# Nanobody design against a RelE/StbE family toxin

Target, an addiction module toxin of the RelE/StbE family from Pseudomonadota (possibly one domain of it): MAYSIQIKPSAQKDLLKLPPQNQTRLLDAIQTLSVNPRPSGIKKLQEHELYRLRVGDYRIIYAIQDQELLILVATIGHRKDVYRR

Starting nanobody: QVQLVESGGGLVRPGGSLRLSCAASGSNFRVPRMGWYRQAPGKQRELVARIDSGGSTKYADSVKGRFTISRDNAKNAVYLQMNSLKPEDTAVYYCNAGVDSGLFVIYWGQGTQVTVSS

Predicted complex (target, then binder):
């Protein structure tokens, strides 16, 4: 089964601020979640049903809604910026 | 809502060619990314090729040199020219698009069957 993906407006805004090469890499990684929502190397965050995917120096925080076949990307950011919030 | 409509699948002999087409229908949106995935029976869906609105492409290693992805930005359409087809290319091919209408959403088409057989 393939999942739908939605990227929250705040995460999309942050993605668009990045250099184009990084935007491409992050979008490629996000798209693979459609066919593999729990790839090796992800970390389940203790709060809620959130997961973290690492892409180089960037982090993608997302939720998986298995019943809806939906992935919601909540945060995209550099590891330094994500932890300072 | 955006709908993706695929066409061009069918039965073809090994060494033959097919051209797949897919268009994103609707209004008031942009389509930064379009692509093709495929799924053979019993296997996971895999990327075949994707193309960004600026023309940047990525291909699966198994299809490089044989398949060509292209897009028509005015029509929000994506095409997959498949040459030198092999039996291992047999699969359902799915159109995929990243669409921005204020909310970025990745949509899937319903799929079109490609069968490569003697």
């Amino acid at each position: 089964m393939a999942y739908s993906i939605q990227i929250k407006p705040s995460a999309q805004k942050d993605l668009l601020k990045l250099p184009p090469q990084n935007q491409t890499r992050l979008l490629d990684a996000i798209q693979t979640l459609s066919v593999n929502p729990r790839p090796s190397g992800i970390k389940k965050l203790q709060e809620h049903e959130l997961y973290r995917l690492r892409v180089g120096d960037y982090r993608i925080i997302y939720a998986i809604q298995d019943q809806e076949l939906l992935i919601l990307v909540a945060t995209i950011g550099h590891r330094k910026d994500v932890y300072r919030r | 809502q955006v709908q993706l409509v695929e066409s061009g699948g069918g039965l073809v002999r090994p060494g033959g060619s097919l051209r797949l087409s897919c268009a994103a229908s609707g209004s008031n949106f942009r389509v930064p990314r379009m692509g093709w995935y495929r799924q053979a029976p019993g296997k996971q869906r895999e990327l075949v090729a994707r193309i960004d609105s600026g023309g940047s492409t990525k291909y699966a290693d198994s299809v490089k040199g044989r398949f060509t992805i292209s897009r028509d930005n005015a029509k929000n359409a994506v095409y997959l020219q498949m040459n030198s087809l092999k039996p291992e290319d047999t699969a359902v091919y799915y159109c995929n698009a990243g669409v921005d209408s204020g909310l970025f959403v990745i949509y899937w088409g319903q799929g079109t069957q490609v069968t490569v057989s003697s």

The site on the target combines a strand (S4 to I7), a helical face (T24, L27, D28, Q31, S34, V35) and nearby residues such as A2, Y3, P9 and Q12. The nanobody's CDR3 runs along the strand, with backbone hydrogen bonds from F104 to target I7 and from I106 to target I5. Binder R33 and R50 both form salt bridges with target D28, while framework residues Y37, R45 and W108 gather around target V35.

All structures and binding effects described here are computed, not measured. Numbering is sequential along each chain, with no antibody scheme applied. Every mutation is in the nanobody, and each mutant is made from and compared with the baseline, the best design up to that point.

## 1. R50->W and V105->P

With R50->W in CDR2 and V105->P in CDR3, the mutant ranks far worse, and no reliable complex is predicted. Tryptophan cannot replace the salt bridge from R50 to target D28. V105 packs against target Q6 from between the two strand-pairing residues, where proline may distort the backbone. Either change could be responsible.

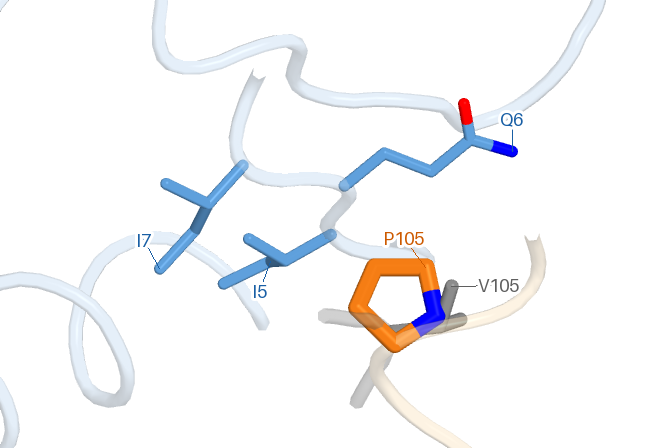
V105->P beside target I5, Q6 and I7, with the mutant laid onto the baseline pose; old side chains are gray, new ones orange and target residues blue. Dashes in these pictures mark polar contacts in a single prediction; the text goes by what most predictions agree on, which may be fewer bonds.

## 2. G102->F

G102->F in CDR3 is expected to reduce affinity sharply. Both glycine and phenylalanine only graze target P9. Binder L103 gains packing on target Q6 and W108 gains a hydrogen bond to target S34, so the contacts do not explain the drop. The loop may need glycine's backbone freedom.

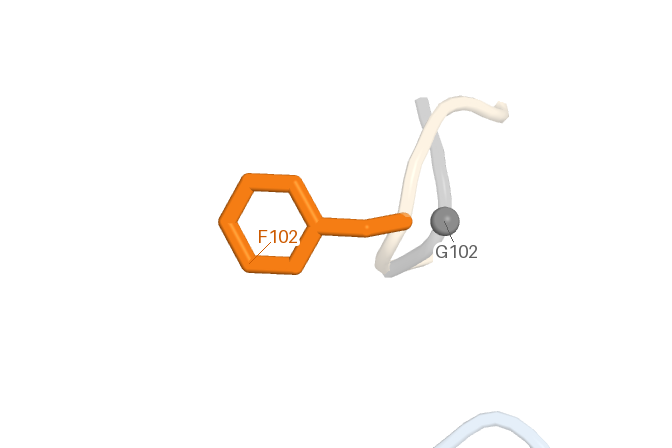
G102->F, with the old binder laid onto the new pose and no target residue near enough to be drawn.

## 3. R33->Y and F104->M

R33->Y in CDR1, together with F104->M in CDR3, gives a much poorer predicted binder whose placement is uncertain. In the baseline, R33 lies against target L27, pairs with D28 and hydrogen-bonds to Q31, while F104 rests on target I7, Q12 and L27. The mutant gives up both a positive charge and a rigid ring.

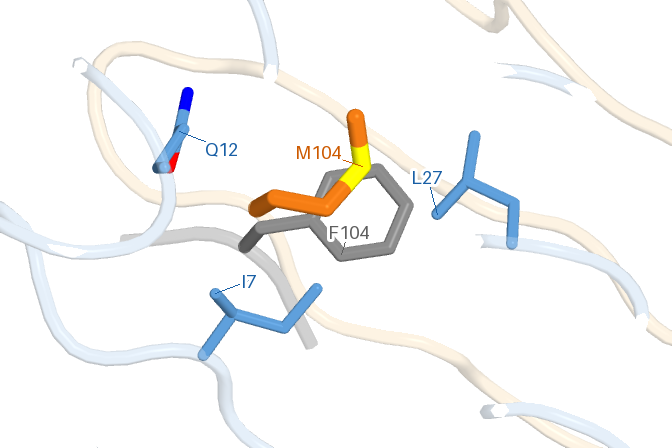
F104->M with target I7, Q12 and L27.

## 4. R50->S and F104->D

The modelled interface deteriorates badly with R50->S and F104->D, leaving no dependable pose. Serine is too short and uncharged to stand in for arginine at target D28. Aspartate would bring a charge to the largely nonpolar patch at target I7 and L27, which is usually costly.

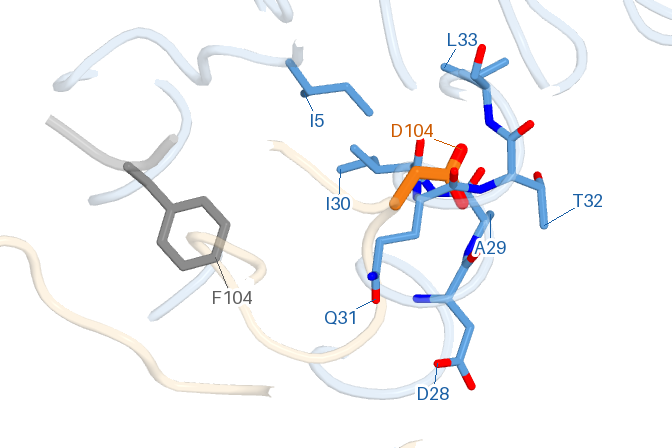
F104->D with target I5 and D28 to L33, the mutant laid onto the baseline pose.

## 5. R33->H and V105->Y

The mutant carrying R33->H and V105->Y is predicted to bind far more weakly, and its position is unresolved. Histidine is shorter than arginine and mostly neutral, so it is unlikely to keep the salt bridge to target D28. The effect of a bulky tyrosine beside target Q6 cannot be separated out.

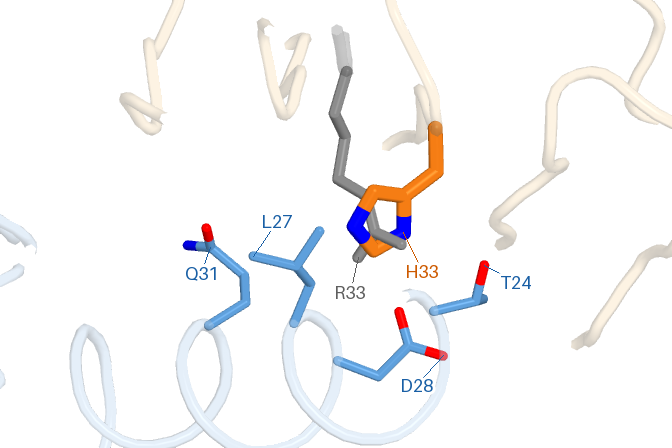
R33->H with target T24, L27, D28 and Q31.

## 6. R33->Q and F104->R

Combining R33->Q with F104->R ranks far worse, with no trustworthy binding mode. Glutamine can hydrogen-bond but has no charge to offer target D28. The new arginine probably cannot compensate, since it replaces the ring that covers target I7 and L27.

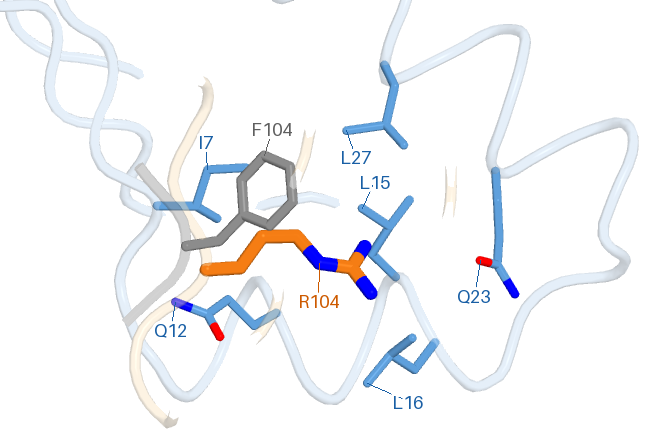
F104->R with target I7, Q12, L15, L16, Q23 and L27.

## 7. F104->H and V105->L

F104->H and V105->L are expected to reduce affinity greatly, and the complex is poorly defined. Histidine keeps a ring but is smaller and more polar, which may suit target I7 and L27 poorly. Leucine, longer than the valine against target Q6, could also contribute.

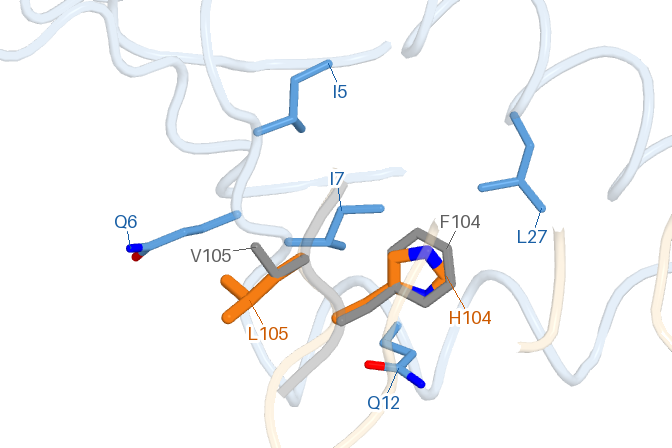
F104->H and V105->L with target I5, Q6, I7, Q12 and L27.

## 8. R50->H and F104->L

R50->H with F104->L makes a far poorer predicted binder that settles into no convincing pose. Histidine probably loses the salt bridge to target D28. Leucine stays hydrophobic but lacks the flat face that F104 presents to the target.

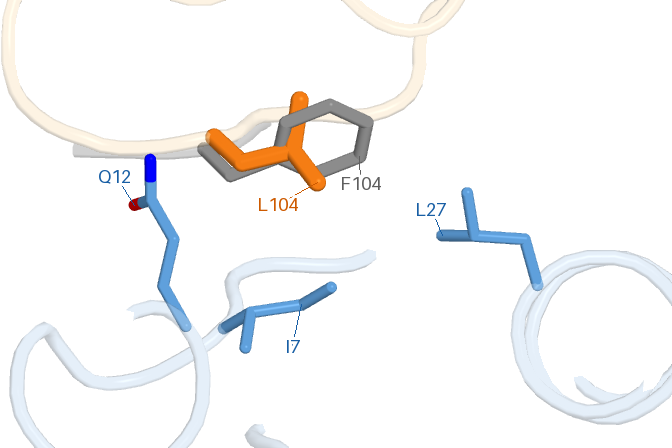
F104->L with target I7, Q12 and L27.

## 9. F104->V

F104->V alone ranks far worse and leaves the docking uncertain. This mutant isolates position 104: a small hydrophobic side chain is not enough, even with both arginines intact. Valine presumably cannot span target I7, Q12 and L27 as the ring does.

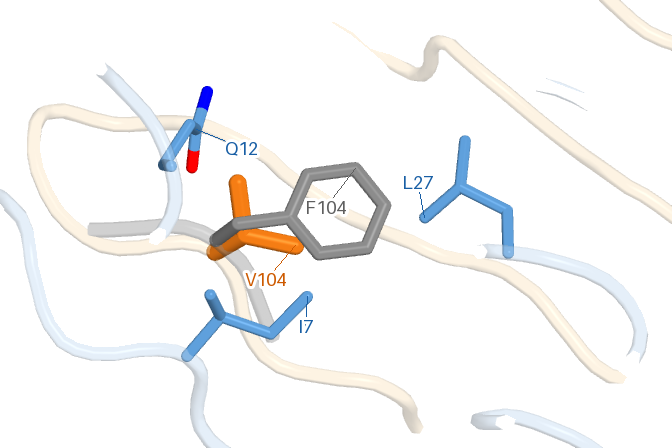
F104->V with target I7, Q12 and L27.

## 10. R33->E and V105->L

With R33->E and V105->L, the nanobody is predicted to bind much more weakly, in no well-defined orientation. Glutamate would face target D28 with a like charge, turning attraction into repulsion. Leucine beside target Q6 again comes with a second mutation, so its own effect is unknown.

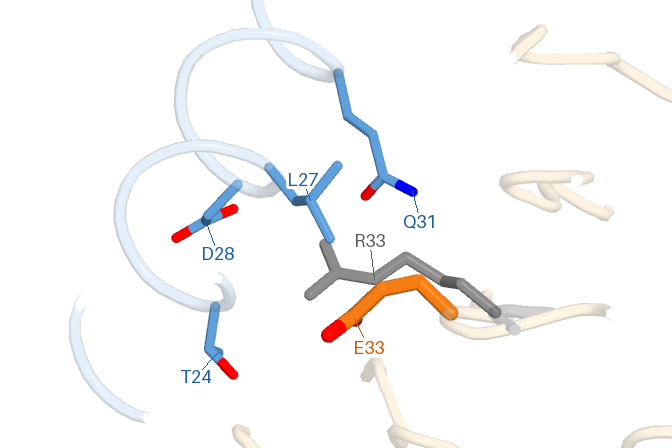
R33->E with target T24, L27, D28 and Q31.

## 11. I106->N

I106->N in CDR3 is expected to enhance affinity, and this mutant becomes the baseline. Asparagine keeps the backbone hydrogen bond and packing with target I5 but no longer packs on target Q31, which binder R33 now does. Binder N96 loses its hydrogen bond to target Q31, and W108 its packing on target S34. These exchanges do not clearly explain the gain, but they suggest that position 106 need not be hydrophobic.

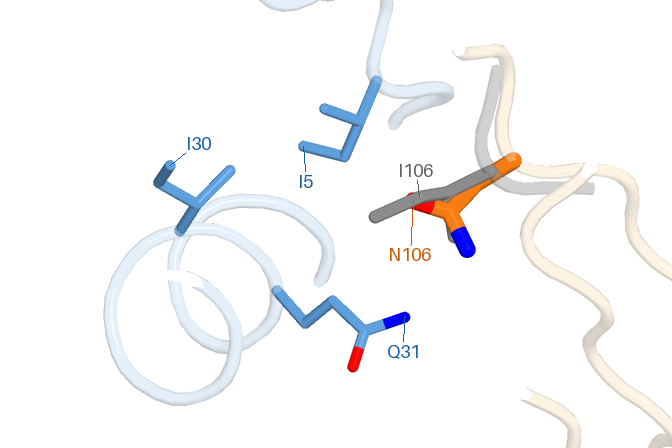
I106->N with target I5, I30 and Q31.

## 12. G98->I and F104->W

G98->I and F104->W, both in CDR3, rank about level with the baseline and are not carried forward. Isoleucine packs on target L27 and Q31, where glycine has no steady contact. Tryptophan keeps the backbone bond to target I7 and extends the packing from I7 and L27 to Q12 and L16. Binder N96 regains its hydrogen bond to target Q31, while R33 stops packing there. A larger ring is evidently tolerated, but the added contacts bring no net gain.

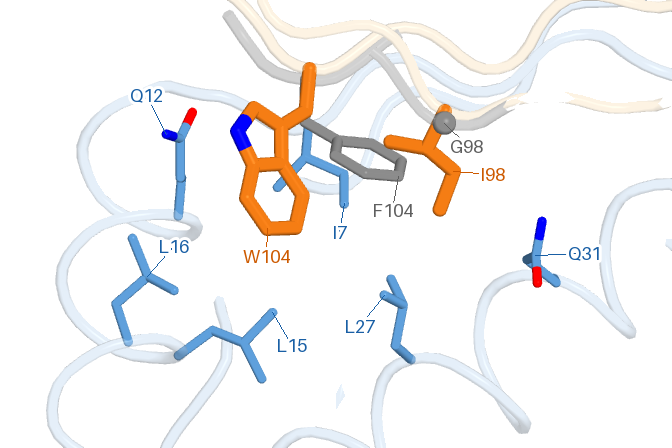
G98->I and F104->W with target I7, Q12, L15, L16, L27 and Q31.

## 13. R50->I and F104->V

The modelled interface deteriorates severely under R50->I and F104->V, and no credible pose emerges. Isoleucine cannot form the salt bridge to target D28, and valine removes the ring from target I7 and L27. Given mutant 9, the valine may account for the result by itself.

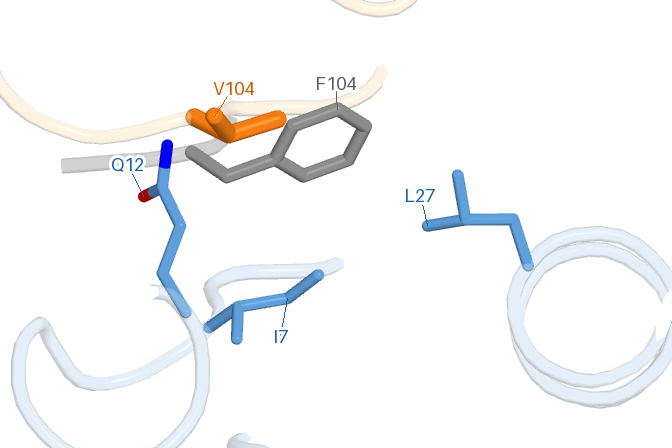
F104->V with target I7, Q12 and L27.

## 14. D100->E and L103->R

D100->E and L103->R in CDR3 yield a much poorer predicted binder. Position 100 trades a glancing contact with target Q12 for one with L27. Arginine finds no steady partner, whereas L103 packs on target P9, a nonpolar ring that offers a charge little. Binder R33 also loses its packing on target L27 and its hydrogen bond to Q31, and binder R45 leaves target A2, so the disturbance extends beyond the loop.

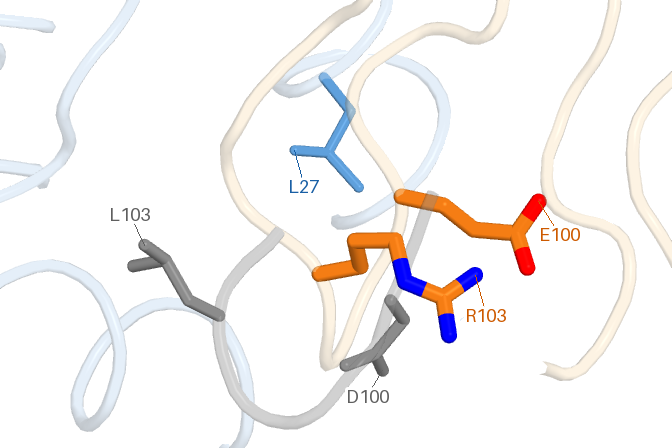
D100->E and L103->R with target L27, the old binder laid onto the new pose.

## 15. L103->Y and F104->W

The mutant with L103->Y and F104->W is predicted to bind more tightly and becomes the baseline. Tyrosine keeps the packing on target P9, and aromatic rings often sit well against proline. Tryptophan retains the backbone bond to target I7 and the packing on I7 and L27, and also reaches Q12. Broader aromatic coverage is a plausible cause, though neither mutation is tested alone.

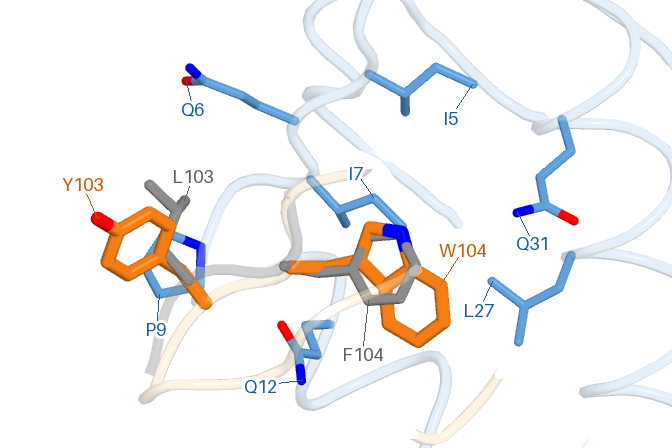
L103->Y and F104->W with target I5, Q6, I7, P9, Q12, L27 and Q31.

## 16. D52->T and N106->G

D52->T in CDR2, paired with N106->G, ranks worse. Threonine, like aspartate, only brushes target T24. Glycine keeps the backbone bond to target I5 but gives up the packing there. Binder R33 loses its contact with target L27 and its hydrogen bond to Q31, which may matter more, although the responsible mutation is unclear.

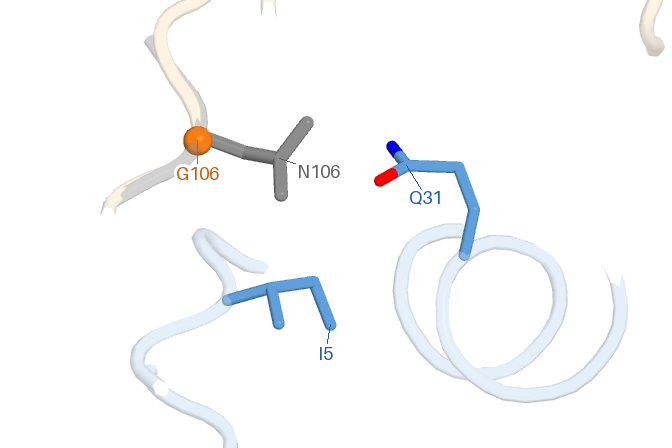
N106->G with target I5 and Q31.

## 17. V105->K and N106->G

V105->K with N106->G is a better predicted binder, and both mutations enter the baseline. Lysine packs on target Q6 as valine does, and its long stem and charged tip may suit that polar neighbour. Glycine again keeps only the backbone bond to target I5, but this time R33 holds its contacts. The contacts do not explain the gain. Since G106 appears in both a worse and a better mutant, its own contribution remains open.

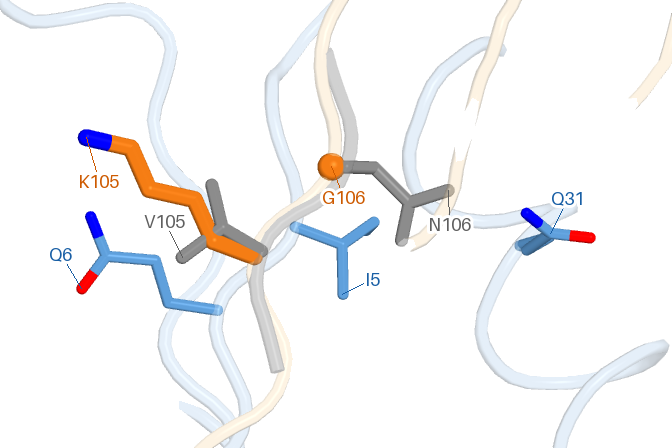
V105->K and N106->G with target I5, Q6 and Q31.

## 18. K58->A and K105->N

K58->A in CDR2 and K105->N are expected to reduce affinity substantially, and the pose shifts. Alanine loses a faint contact with target D28. Asparagine gives up the packing on target Q6 and only skims I5. Binder V99 gains packing on target I5 and a backbone hydrogen bond to Q31, and binder S101 bonds to target Q23. These apparently fail to offset the loss of R33's contact with target L27, its hydrogen bond to Q31, and the bond from binder D100 to target Q12.

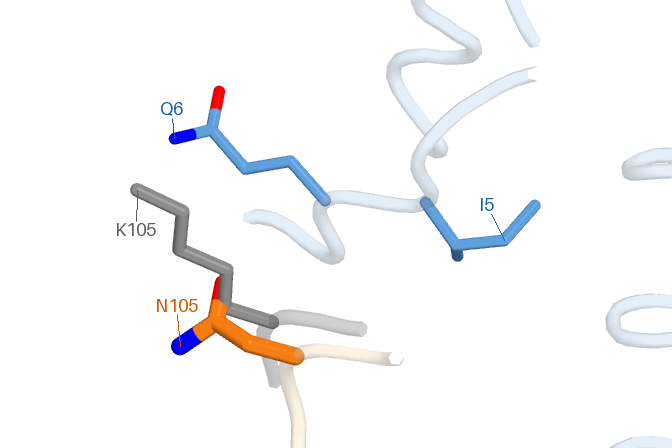
K105->N with target I5 and Q6.

## 19. R33->H and D100->H

With R33->H and D100->H, the mutant ranks far worse and cannot be placed reliably. The first mutation removes the arginine that engages target L27, D28 and Q31, and the second replaces the aspartate that hydrogen-bonds to target Q12. Either loss could contribute.

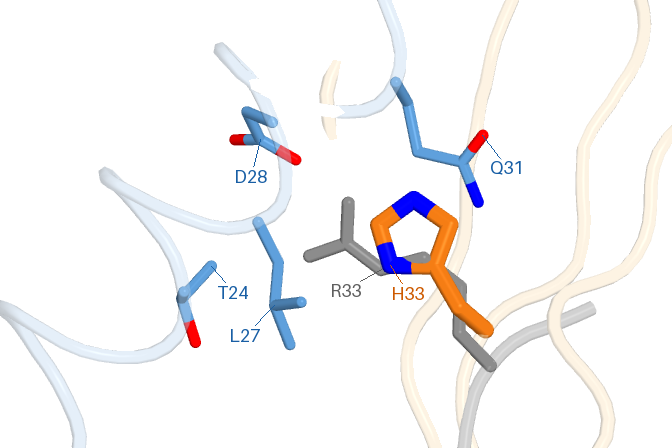
R33->H with target T24, L27, D28 and Q31.

## The resulting design

Mutant 17 is the best design overall. It ranks far better than the start, and its interface is predicted with confidence. Its differences from the start all lie in CDR3: L103->Y, F104->W, V105->K and I106->G, the last by way of asparagine.

Final nanobody: QVQLVESGGGLVRPGGSLRLSCAASGSNFRVPRMGWYRQAPGKQRELVARIDSGGSTKYADSVKGRFTISRDNAKNAVYLQMNSLKPEDTAVYYCNAGVDSGYWKGYWGQGTQVTVSS

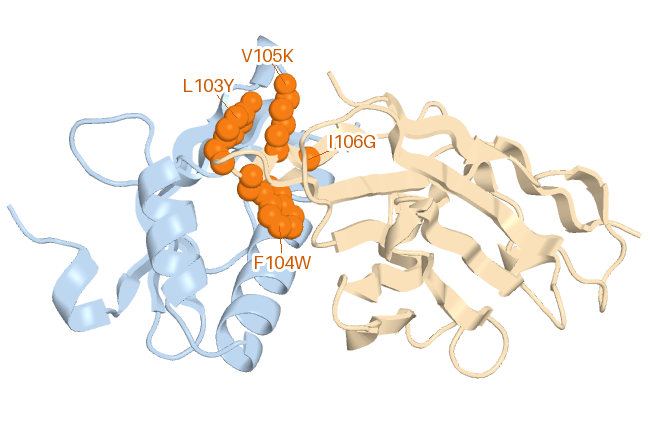
The final complex, with the target pale blue, the binder pale orange and the side chains that differ from the start as orange spheres.

## What this target wants from a binder

The predictions favor a CDR3 that pairs with the target strand, through backbone bonds from position 104 to target I7 and from 106 to target I5. Position 104 appears to need a large, mostly nonpolar aromatic, phenylalanine or tryptophan, over target I7 and L27. Leucine or tyrosine at 103 covers target P9, and valine or lysine at 105 lies against target Q6. Position 106 seems to contribute mainly its backbone and accepts asparagine or, alongside K105, glycine.

On the helix, the predictions favor arginines at binder positions 33 and 50 facing target D28, with R33 also engaging L27 and Q31. Every mutant lacking either ranks far worse, though each also carries a second mutation. In the final model, binder N96 and D100 hydrogen-bond to target Q31 and Q12 respectively, while framework residues Y37, Q44, R45 and W108 hold the region around target A2, Y3 and V35.

The clearest things to avoid are valine at 104 and phenylalanine in place of G102, each of which is predicted to be very costly alone. Paired mutations also argue against other smaller or charged residues at 104, arginine at 103, and changes that loosen R33 from the target helix.